Mutating an antibody Fv against thiamine biosynthesis protein ThiS

The surface that the starting antibody covered on ThiS, from Eubacteriales, comprised a largely hydrophobic patch of strands, an adjoining loop and the glycine-rich C-terminal tail. All structures and binding effects described here were computed, not measured.

Target sequence: MRVIVNGREEILAEGLPLRDFIHSKGLVPEAYVFMLNDRVLARDELDRIFLKENDRLEILRFVGGG

Starting Fv: VH: QVQLQQSGAELARPGASVKLSCKASGYDFDKSIMQWLKQRPGQGLEWIGAILPYDGRTKFTQKFKDKATLTADKSSTTAYMQLSSLASEDSAVYYCAREDVSGPYEVYWGQGTTLTVSS VL: QAVVTQESALTTSPGETVTLTCRSSTGAITENDDVNWVQEKPDHLFTGLIGGRSKRQPGVPARFSGSLIGDKAALIITGAQTEDEAIYFCALVISDVLVFGGGTKLTVL

Folding the sequences together gives this model.
């Protein structure tokens, strides 16, 4: 399935859980803000999100410096 | 082009409060994280904290959590930092900085605001 | 509290390769750490150089690179130029806050 991550296309497994995607990227969830289709996600809802075809995911660093 | 325009120099007395501003343009203000930093001569850089303008959530270094208050006005694309109970150690240059997370690493700095606290 | 340590000063010459290092008091810096490098030029002119360990900001010359050397992060300037004379800060995320090193003053003679 096709997902746009920070403005770039990625091809992912169908129905991929968001937690699995975050883990695959080596991200520590507490250091980031996740936006799905322009909606900011609460931290406790990350466990309930499954990525879908044409989802737009923005990953924002909450702690600065890069 | 991303621009961060900070408010002008401030002179304040001990015990007062001051509110510094950072006007942003050239990006989606409420969906980027705005950071604030402090530099005193010989002290290097200290990270004060950050705000997400989208929902107002903040994070602070422990030293600054009772000193600084971060806010953002989405309609004016302006971030604010209020410093309270000013003391001489608050005399410094204060920066806002924005990090782009949706592409290549890009960090844009404001020009700084000088705060002088004197009796 | 966590301390990030850098060389206080280094001197190099135009054309030389110079390595600035960044050490954490909390342990080895690894590929799982976000390491950031920032340049300060006179009159408080700050420019981001490197983030995410090795990602250059667009417009930063290719002579700047970030890497890991042993337990430390490194900023490598390959073929230093006179305009590279500046103060260089590294920053690490430690316990969900950004911690800066004391800065390295690089002199290019």
């Amino acid at each position: 399935m096709r997902v746009i991550v920070n403005g770039r296309e990625e091809i992912l497994a169908e129905g991929l859980p968001l937690r699995d995607f975050i883990h695959s990227k080596g991200l520590v969830p507490e250091a980031y803000v996740f936006m799905l289709n322009d909606r900011v996600l609460a931290r406790d809802e990350l466990d309930r999100i499954f990525l879908k075809e044409n989802d737009r995911l923005e990953i924002l660093r909450f702690v600065g410096g890069g | 082009q991303v621009q961060l325009q900070q408010s002008g120099a401030e002179l304040a007395r001990p015990g007062a409060s001051v509110k510094l501003s950072c006007k942003a343009s050239g990006y989606d203000f409420d969906k980027s994280i705005m950071q604030w930093l402090k530099q005193r001569p010989g002290q290097g850089l200290e990270w004060i904290g950050a705000i997400l303008p989208y929902d107002g959530r903040t994070k602070f270094t422990q030293k600054f959590k009772d000193k600084a208050t971060l806010t953002a006005d989405k309609s004016s694309t302006t971030a604010y930092m209020q410093l309270s109970s000013l003391a001489s150690e608050d005399s410094a240059v204060y920066y806002c900085a924005r990090e782009d997370v949706s592409g290549p690493y890009e960090v844009y700095w404001g020009q700084g605001t000088t705060l002088t606290v004197s009796s | 509290q966590a301390v990030v340590t850098q060389e206080s000063a280094l001197t190099t010459s135009p054309g030389e390769t110079v390595t600035l290092t960044c050490r954490s008091s909390t342990g080895a810096i690894t590929e799982n750490d976000d390491v950031n490098w920032v340049q300060e030029k006179p009159d408080h002119l700050f420019t981001g150089l490197i983030g995410g360990r090795s990602k250059r900001q667009p417009g930063v010359p290719a002579r700047f690179s970030g890497s890991l050397i042993g337990d430390k992060a490194a900023l490598i300037i390959t073929g230093a130029q006179t305009e590279d004379e500046a103060i260089y800060f590294c920053a690490l995320v430690i316990s969900d806050v950004l911690v800066f090193g004391g800065g390295t003053k690089l002199t290019v003679l």

Numbering is sequential along each chain. Antibody residues are marked VH or VL, and all others belong to ThiS. Each trial was built on the incumbent, the best design up to that point.

Trial 1. The predicted effect of VH Tyr54Val, Glu99Arg and Ser102Ala with VL Leu98Ser on binding was a large improvement. The pose shifted, and VH position 99, in CDR-H3, exchanged a salt bridge with Arg61 for a hydrogen bond to the Phe62 backbone. VH position 54 moved from Val40 to Ala42, VH Ala102 grazed Met35 and Leu60, and VL Ser98 only brushed the tail that leucine had pressed against. VL Asp34 also lost its salt bridge to Arg61, so pairing with that charge seemed dispensable. No mutation could be credited alone, and all four were carried forward.

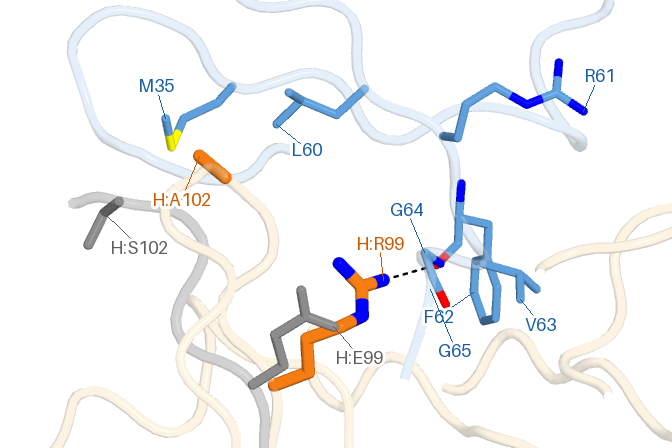
VH Glu99Arg and Ser102Ala near Met35 and Leu60 to Gly65, with the earlier binder superposed, old side chains gray, new ones orange and target residues blue. The close-ups each come from a single predicted structure, whose polar contacts are dashed; the text follows the consensus of the predictions, so the two can differ.

Trial 2. For VL Val93Ala, in CDR-L3, the model expected binding to rise. Alanine kept valine's contacts with Val63 and Gly64, while VH Arg99 gained a hydrogen bond to the Arg61 backbone and VL Ser98 to that of Gly64. Although some packing was lost elsewhere, the smaller side chain probably let the tail settle against its polar partners. This variant became the incumbent.

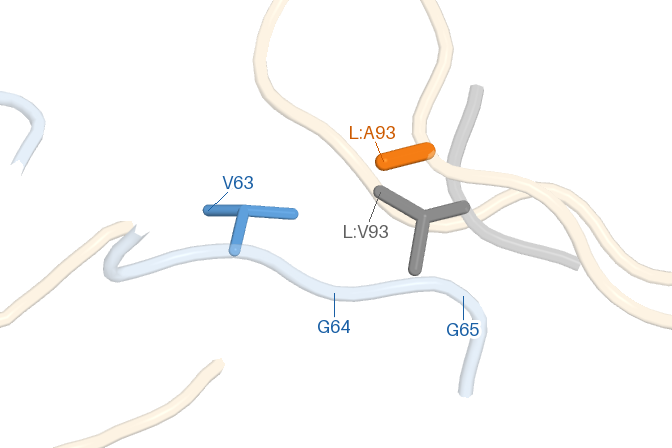
VL Val93Ala beside Val63, Gly64 and Gly65.

Trial 3. The variant with VH Asp55Ser, Arg99Asp and Tyr105Asn was predicted to bind far less tightly than the incumbent. It could not be placed reliably on ThiS. VH Asp55 had bonded to the Arg43 backbone, and VH Arg99 to those of Arg61 and Phe62, whereas VH Tyr105 had lacked stable contact. Aspartate cannot replace arginine as a donor to backbone carbonyls, which may have contributed.

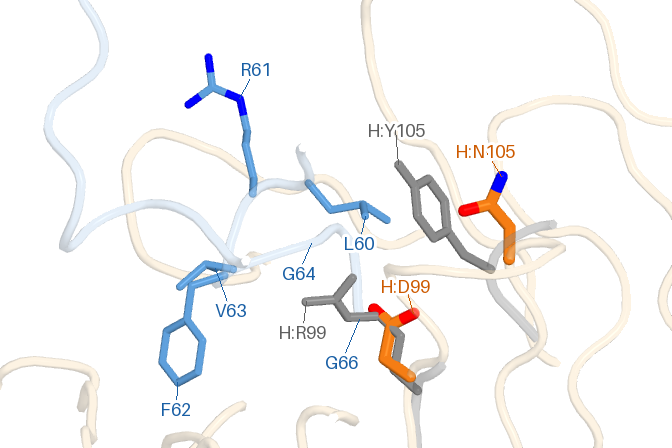
VH Arg99Asp and Tyr105Asn, overlaid on the incumbent's pose near Leu60 to Gly64.

Trial 4. The computed effect of VL Ala91Leu, Ala93Gln and Asp96Trp was a large reduction in binding. No dependable pose emerged. The two alanines had lain against Val63 to Gly65, and VL Asp96 had skimmed Ala31 and Val63. Enlarging all three plausibly crowded out the tail.

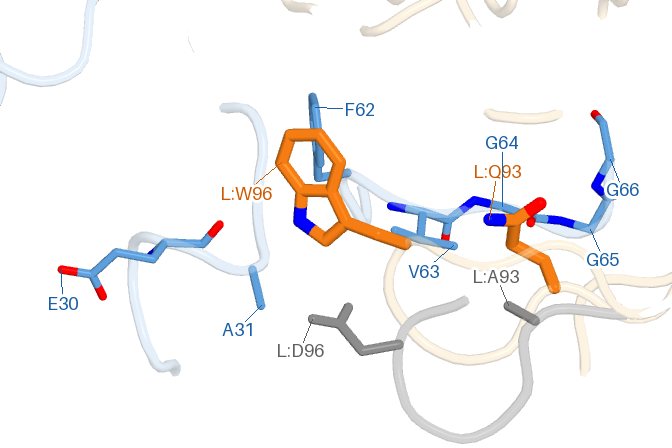
VL Asp96Trp and Ala93Gln, overlaid on the incumbent's pose near Ala31 and Phe62 to Gly66.

Trial 5. For VH Asp100His with VL Asn32Asp and Gln57Asn, the model expected binding to hold. None of these positions touched ThiS consistently before or after, which probably explained their tolerance. The incumbent stayed.

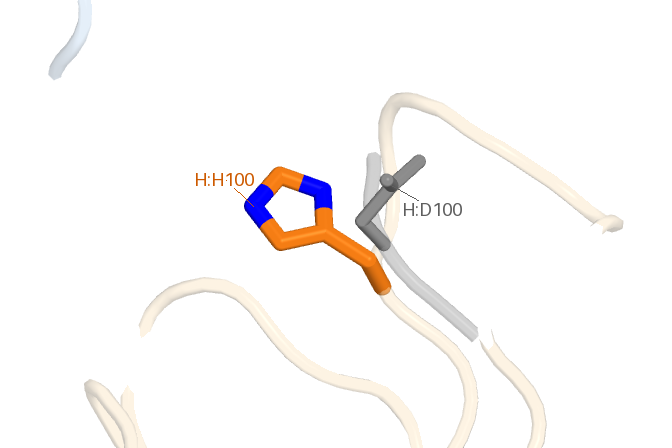
VH Asp100His, with no target residue close enough to draw.

Trial 6. The variant with VH Val54Glu and Asp55Ser plus VL Asp34Gly and Leu92Val was expected to bind much more weakly. Its placement was uncertain. Both VH residues had rested on Ala42, while the VL pair had only grazed the tail. A charge beside nonpolar Ala42, or loss of the VH Asp55 bond to Arg43, might have been responsible.

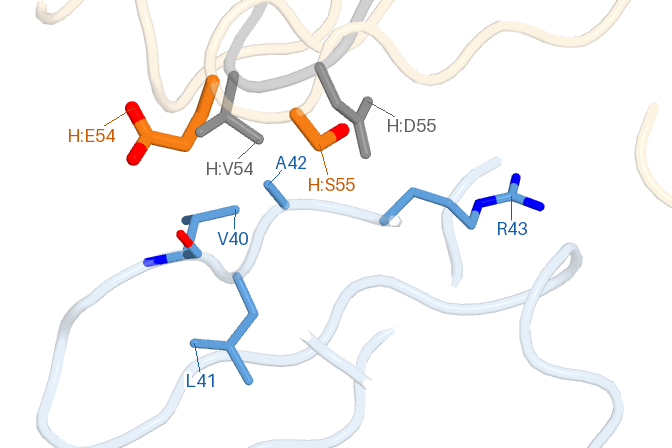
VH Asp55Ser and Val54Glu beside Val40 to Arg43.

Trial 7. The modelled effect of VH Ile33Thr and Val101Thr with VL Leu92Tyr and Ala93Phe was a steep drop in binding. In a shifted pose, VH Thr33 added a bond to the Phe62 backbone, VH position 101 left Val33 for Leu60 and Arg61, and VL Phe93 spread along the tail. VL Tyr92 lost leucine's faint contact. The new interactions apparently did not repay the loss of bonds from VH Lys31 to Asp38 and VH Gln35 to Gly66.

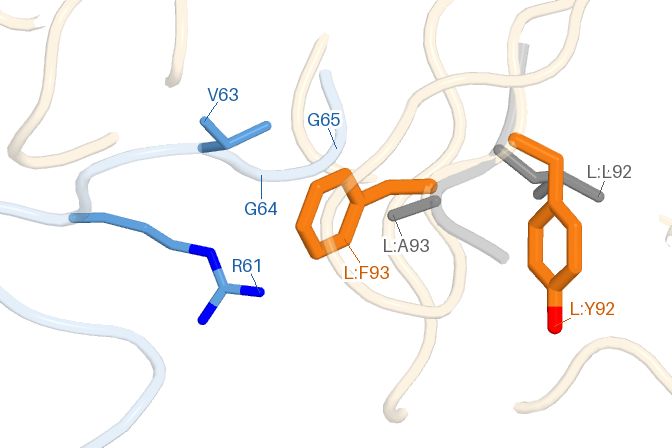
VL Ala93Phe and Leu92Tyr near Arg61 and Val63 to Gly65, with the incumbent superposed.

Trial 8. For VH Arg99Gln with VL Ala93Leu, Asp96Arg and Ser98Thr, the model expected binding to fall sharply. VH Gln99 bonded to the backbone at Val63 and Gly65 instead of Arg61 and Phe62. VL Leu93 lost contact with Gly64, VL Thr98 lost the bond to Gly66, and VL Arg96 brought positive charge near Arg61. Repulsion and a looser grip on the tail were both plausible causes.

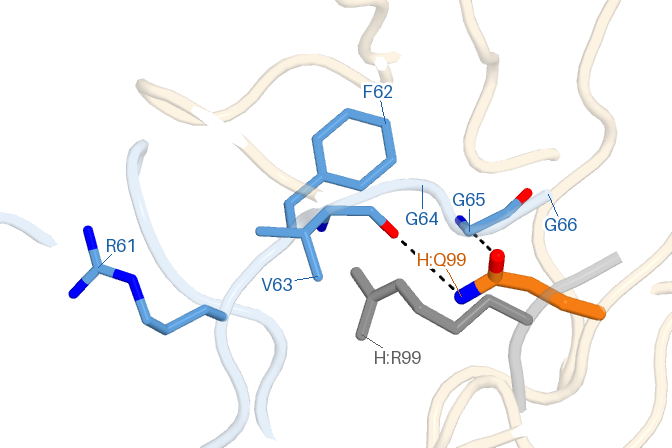
VH Arg99Gln beside Arg61 to Gly66.

Trial 9. The VL Asp34Glu variant was predicted to bind about as well as the incumbent. This CDR-L1 position went from brushing Gly65 to lying against Gly64, but the longer acid formed no salt bridge with Arg61. It was not retained.

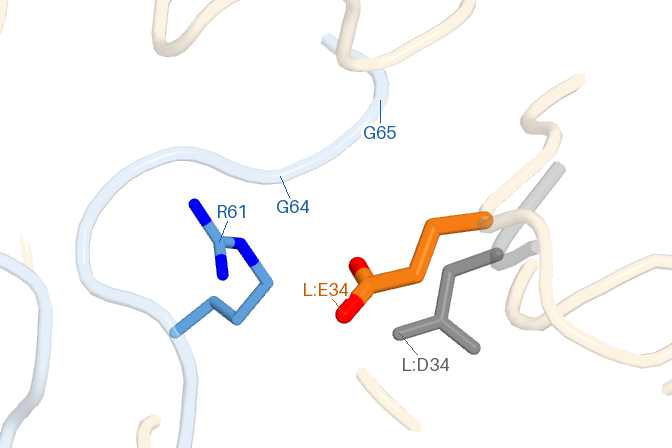
VL Asp34Glu near Arg61, Gly64 and Gly65.

Trial 10. The computed effect of VH Asp100His alone was neutral. Neither side chain engaged ThiS steadily, echoing trial 5, and aspartate stayed.

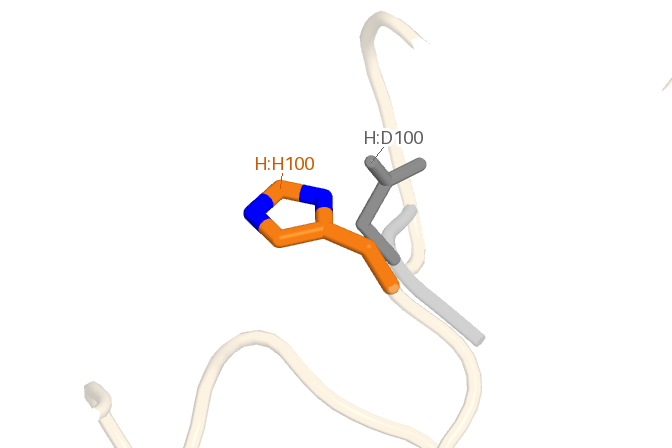
VH Asp100His, shown without any target residue in range.

Trial 11. For VH Val101Thr, the model expected binding to fall steeply. Valine had lain against Val33, whereas threonine met Leu60 and formed a backbone-to-backbone bond with Arg61. The pose shifted, and the bonds to Asp38 and Gly66 vanished as in trial 7, so this mutation could have accounted for that result too. The residues are similar in shape, suggesting that a hydroxyl was unwelcome on this hydrophobic patch.

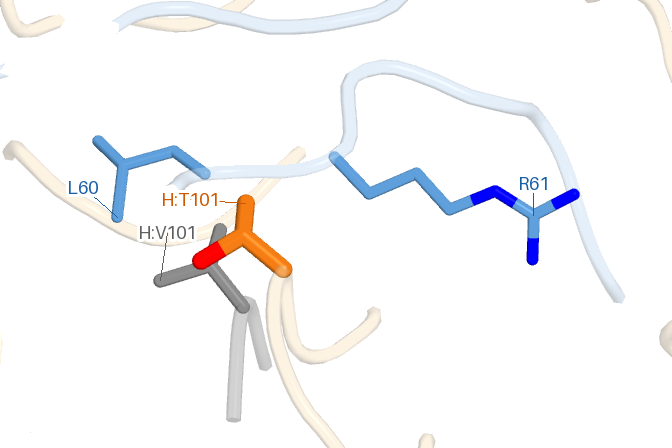
VH Val101Thr beside Leu60 and Arg61, with the incumbent superposed.

Trial 12. The variant with VH Asp30Thr and Arg57Ser plus VL Asn32Asp was predicted to bind more tightly. VH Arg57, in CDR-H2, had bonded to the Glu30 and Tyr32 backbones but sat close to the like-charged Arg43. Serine gave up those bonds and removed that charge, while VH Lys59 took over the bond to Glu30. VH position 30 still only grazed Val40, and VL position 32 remained out of contact. Relief of repulsion was a likely explanation, though never isolated. All three mutations entered the incumbent.

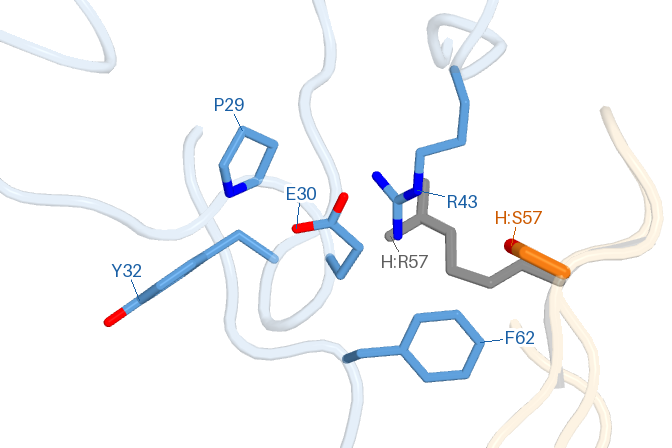
VH Arg57Ser near Glu30, Tyr32, Arg43 and Phe62.

Trial 13. The predicted effect of VH Thr30Leu and Tyr105Phe with VL Val35Ile and Ser98Tyr was a large reduction in binding. VL Tyr98 reached Val63 and kept serine's bond to Gly64, but lost that to Gly66, as did VH Gln35. VH Phe105 lacked tyrosine's contact with Leu60, and the other two positions remained peripheral. Bulk beside the tail may have dislodged its end.

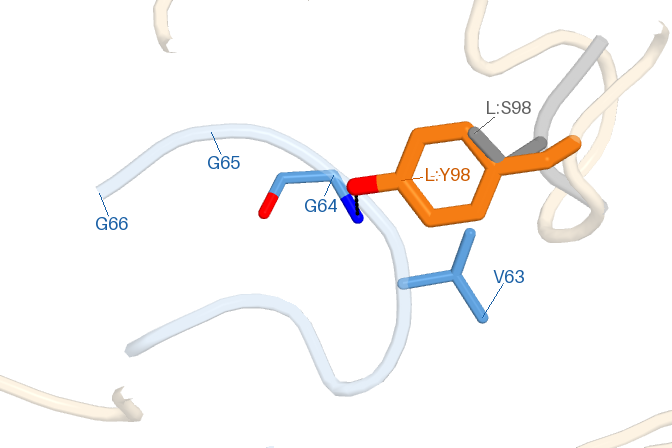
VL Ser98Tyr beside Val63 to Gly66.

Trial 14. For VH Gly103Val and Glu106Ser with VL Val35Ala, the model expected binding to hold. The VH positions stayed clear of ThiS, and VL position 35 lost only a glancing contact with Gly65. Small rearrangements elsewhere apparently balanced out, and the incumbent stood.

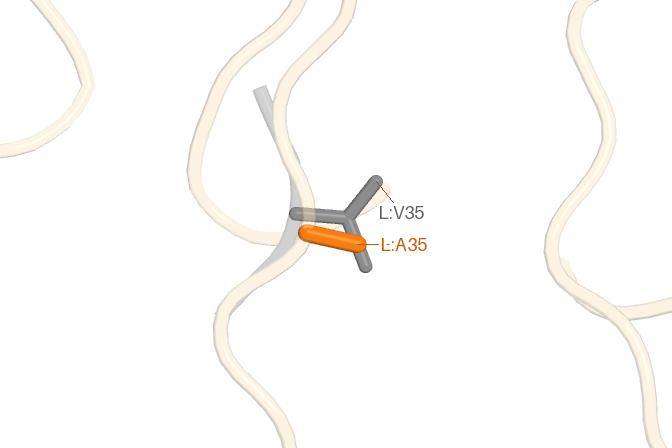
VL Val35Ala, with no target residue near enough to show.

Trial 15. The variant with VH Arg99Lys, Gly103Lys and Tyr105Glu plus VL Ser98Ala was expected to bind less tightly. VH Lys99 kept the charge but lost arginine's backbone bonds, suggesting that the guanidinium group mattered. VL Ala98 lacked the hydroxyl to bond with Gly64 and Gly66, VH Glu105 left Leu60, and VH position 103 still made no lasting contact.

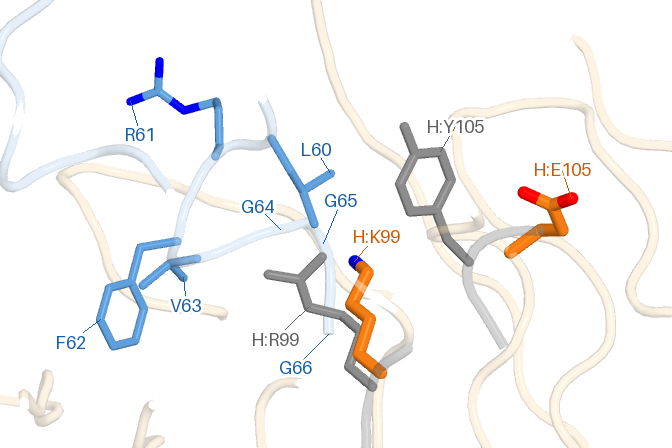
VH Arg99Lys and Tyr105Glu near Leu60 to Gly66.

Trial 16. The modelled effect of VH Leu52Val with VL Asp34Ser, Asn36Thr and Val97Ala was a reduction in binding. VH Val52 kept Phe62 but no longer reached Val33. VL Ser34 and Thr36 still bonded to Gly65, but lost their respective contacts with Gly64 and Gly66, while VL position 97 stayed marginal. The shorter side chains probably left the fit looser.

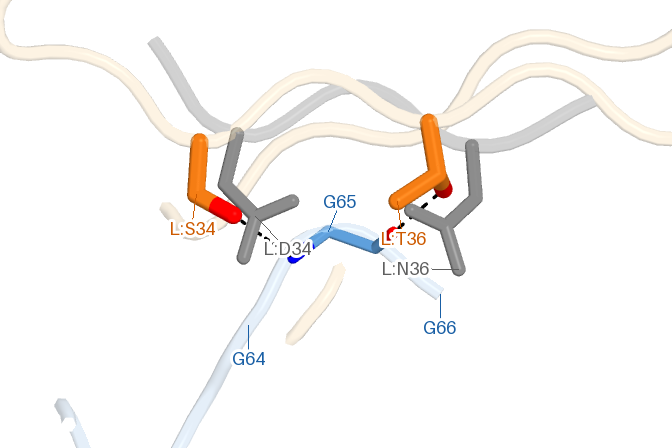
VL Asn36Thr and Asp34Ser beside Gly64 to Gly66.

Trial 17. For VH Arg99Lys, Tyr105Glu and Val107Leu with VL Ser98Glu, the model expected binding to fall sharply. VH Lys99 again lacked arginine's bonds, VL Glu98 lost serine's, and VH Leu107 lost a slight touch on Gly66. VH Glu105 traded Leu60 for a bond to Gly65, apparently too little to compensate.

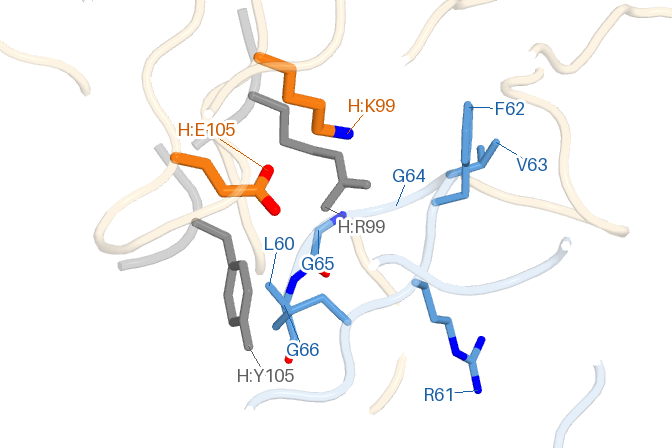
VH Arg99Lys and Tyr105Glu alongside Leu60 to Gly66.

The best design came from trial 12. It carried VH Asp30Thr, Tyr54Val, Arg57Ser, Glu99Arg and Ser102Ala with VL Asn32Asp, Val93Ala and Leu98Ser, and was predicted to bind far better than the start, through a confidently modelled interface.

Final Fv: VH: QVQLQQSGAELARPGASVKLSCKASGYDFTKSIMQWLKQRPGQGLEWIGAILPVDGSTKFTQKFKDKATLTADKSSTTAYMQLSSLASEDSAVYYCARRDVAGPYEVYWGQGTTLTVSS VL: QAVVTQESALTTSPGETVTLTCRSSTGAITEDDDVNWVQEKPDHLFTGLIGGRSKRQPGVPARFSGSLIGDKAALIITGAQTEDEAIYFCALAISDVSVFGGGTKLTVL

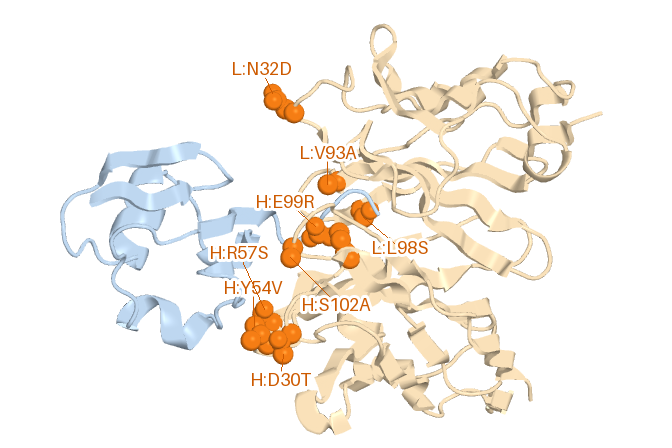
The final complex, with ThiS pale blue, the Fv pale orange and side chains differing from the start as orange spheres.

Overall, the predictions favored holding the ThiS tail by its backbone, since glycines offer no side chain to grip. Arginine at VH 99 bonded to Arg61 and Phe62, while VH Gln35 and VL Asp34, Asn36 and Ser98 secured Gly64 to Gly66. Alanines at VL 91 and 93 appeared to leave the necessary room. The hydrophobic surface around Val33, Met35, Val40 and Phe62 suited VH Ile33, Leu52, Val54 and especially Val101, with VH Tyr105 covering Leu60 and VH Lys31, Asp55 and Lys59 bonding to the surrounding backbone.

The predictions argued most directly against threonine at VH 101 and favored alanine over valine at VL 93. Less certainly, because the mutations came in groups, they discouraged replacing VH Arg99 or Asp55, adding bulk to CDR-L3, and placing positive charge at VH 57 near Arg43 or at VL 96 near Arg61.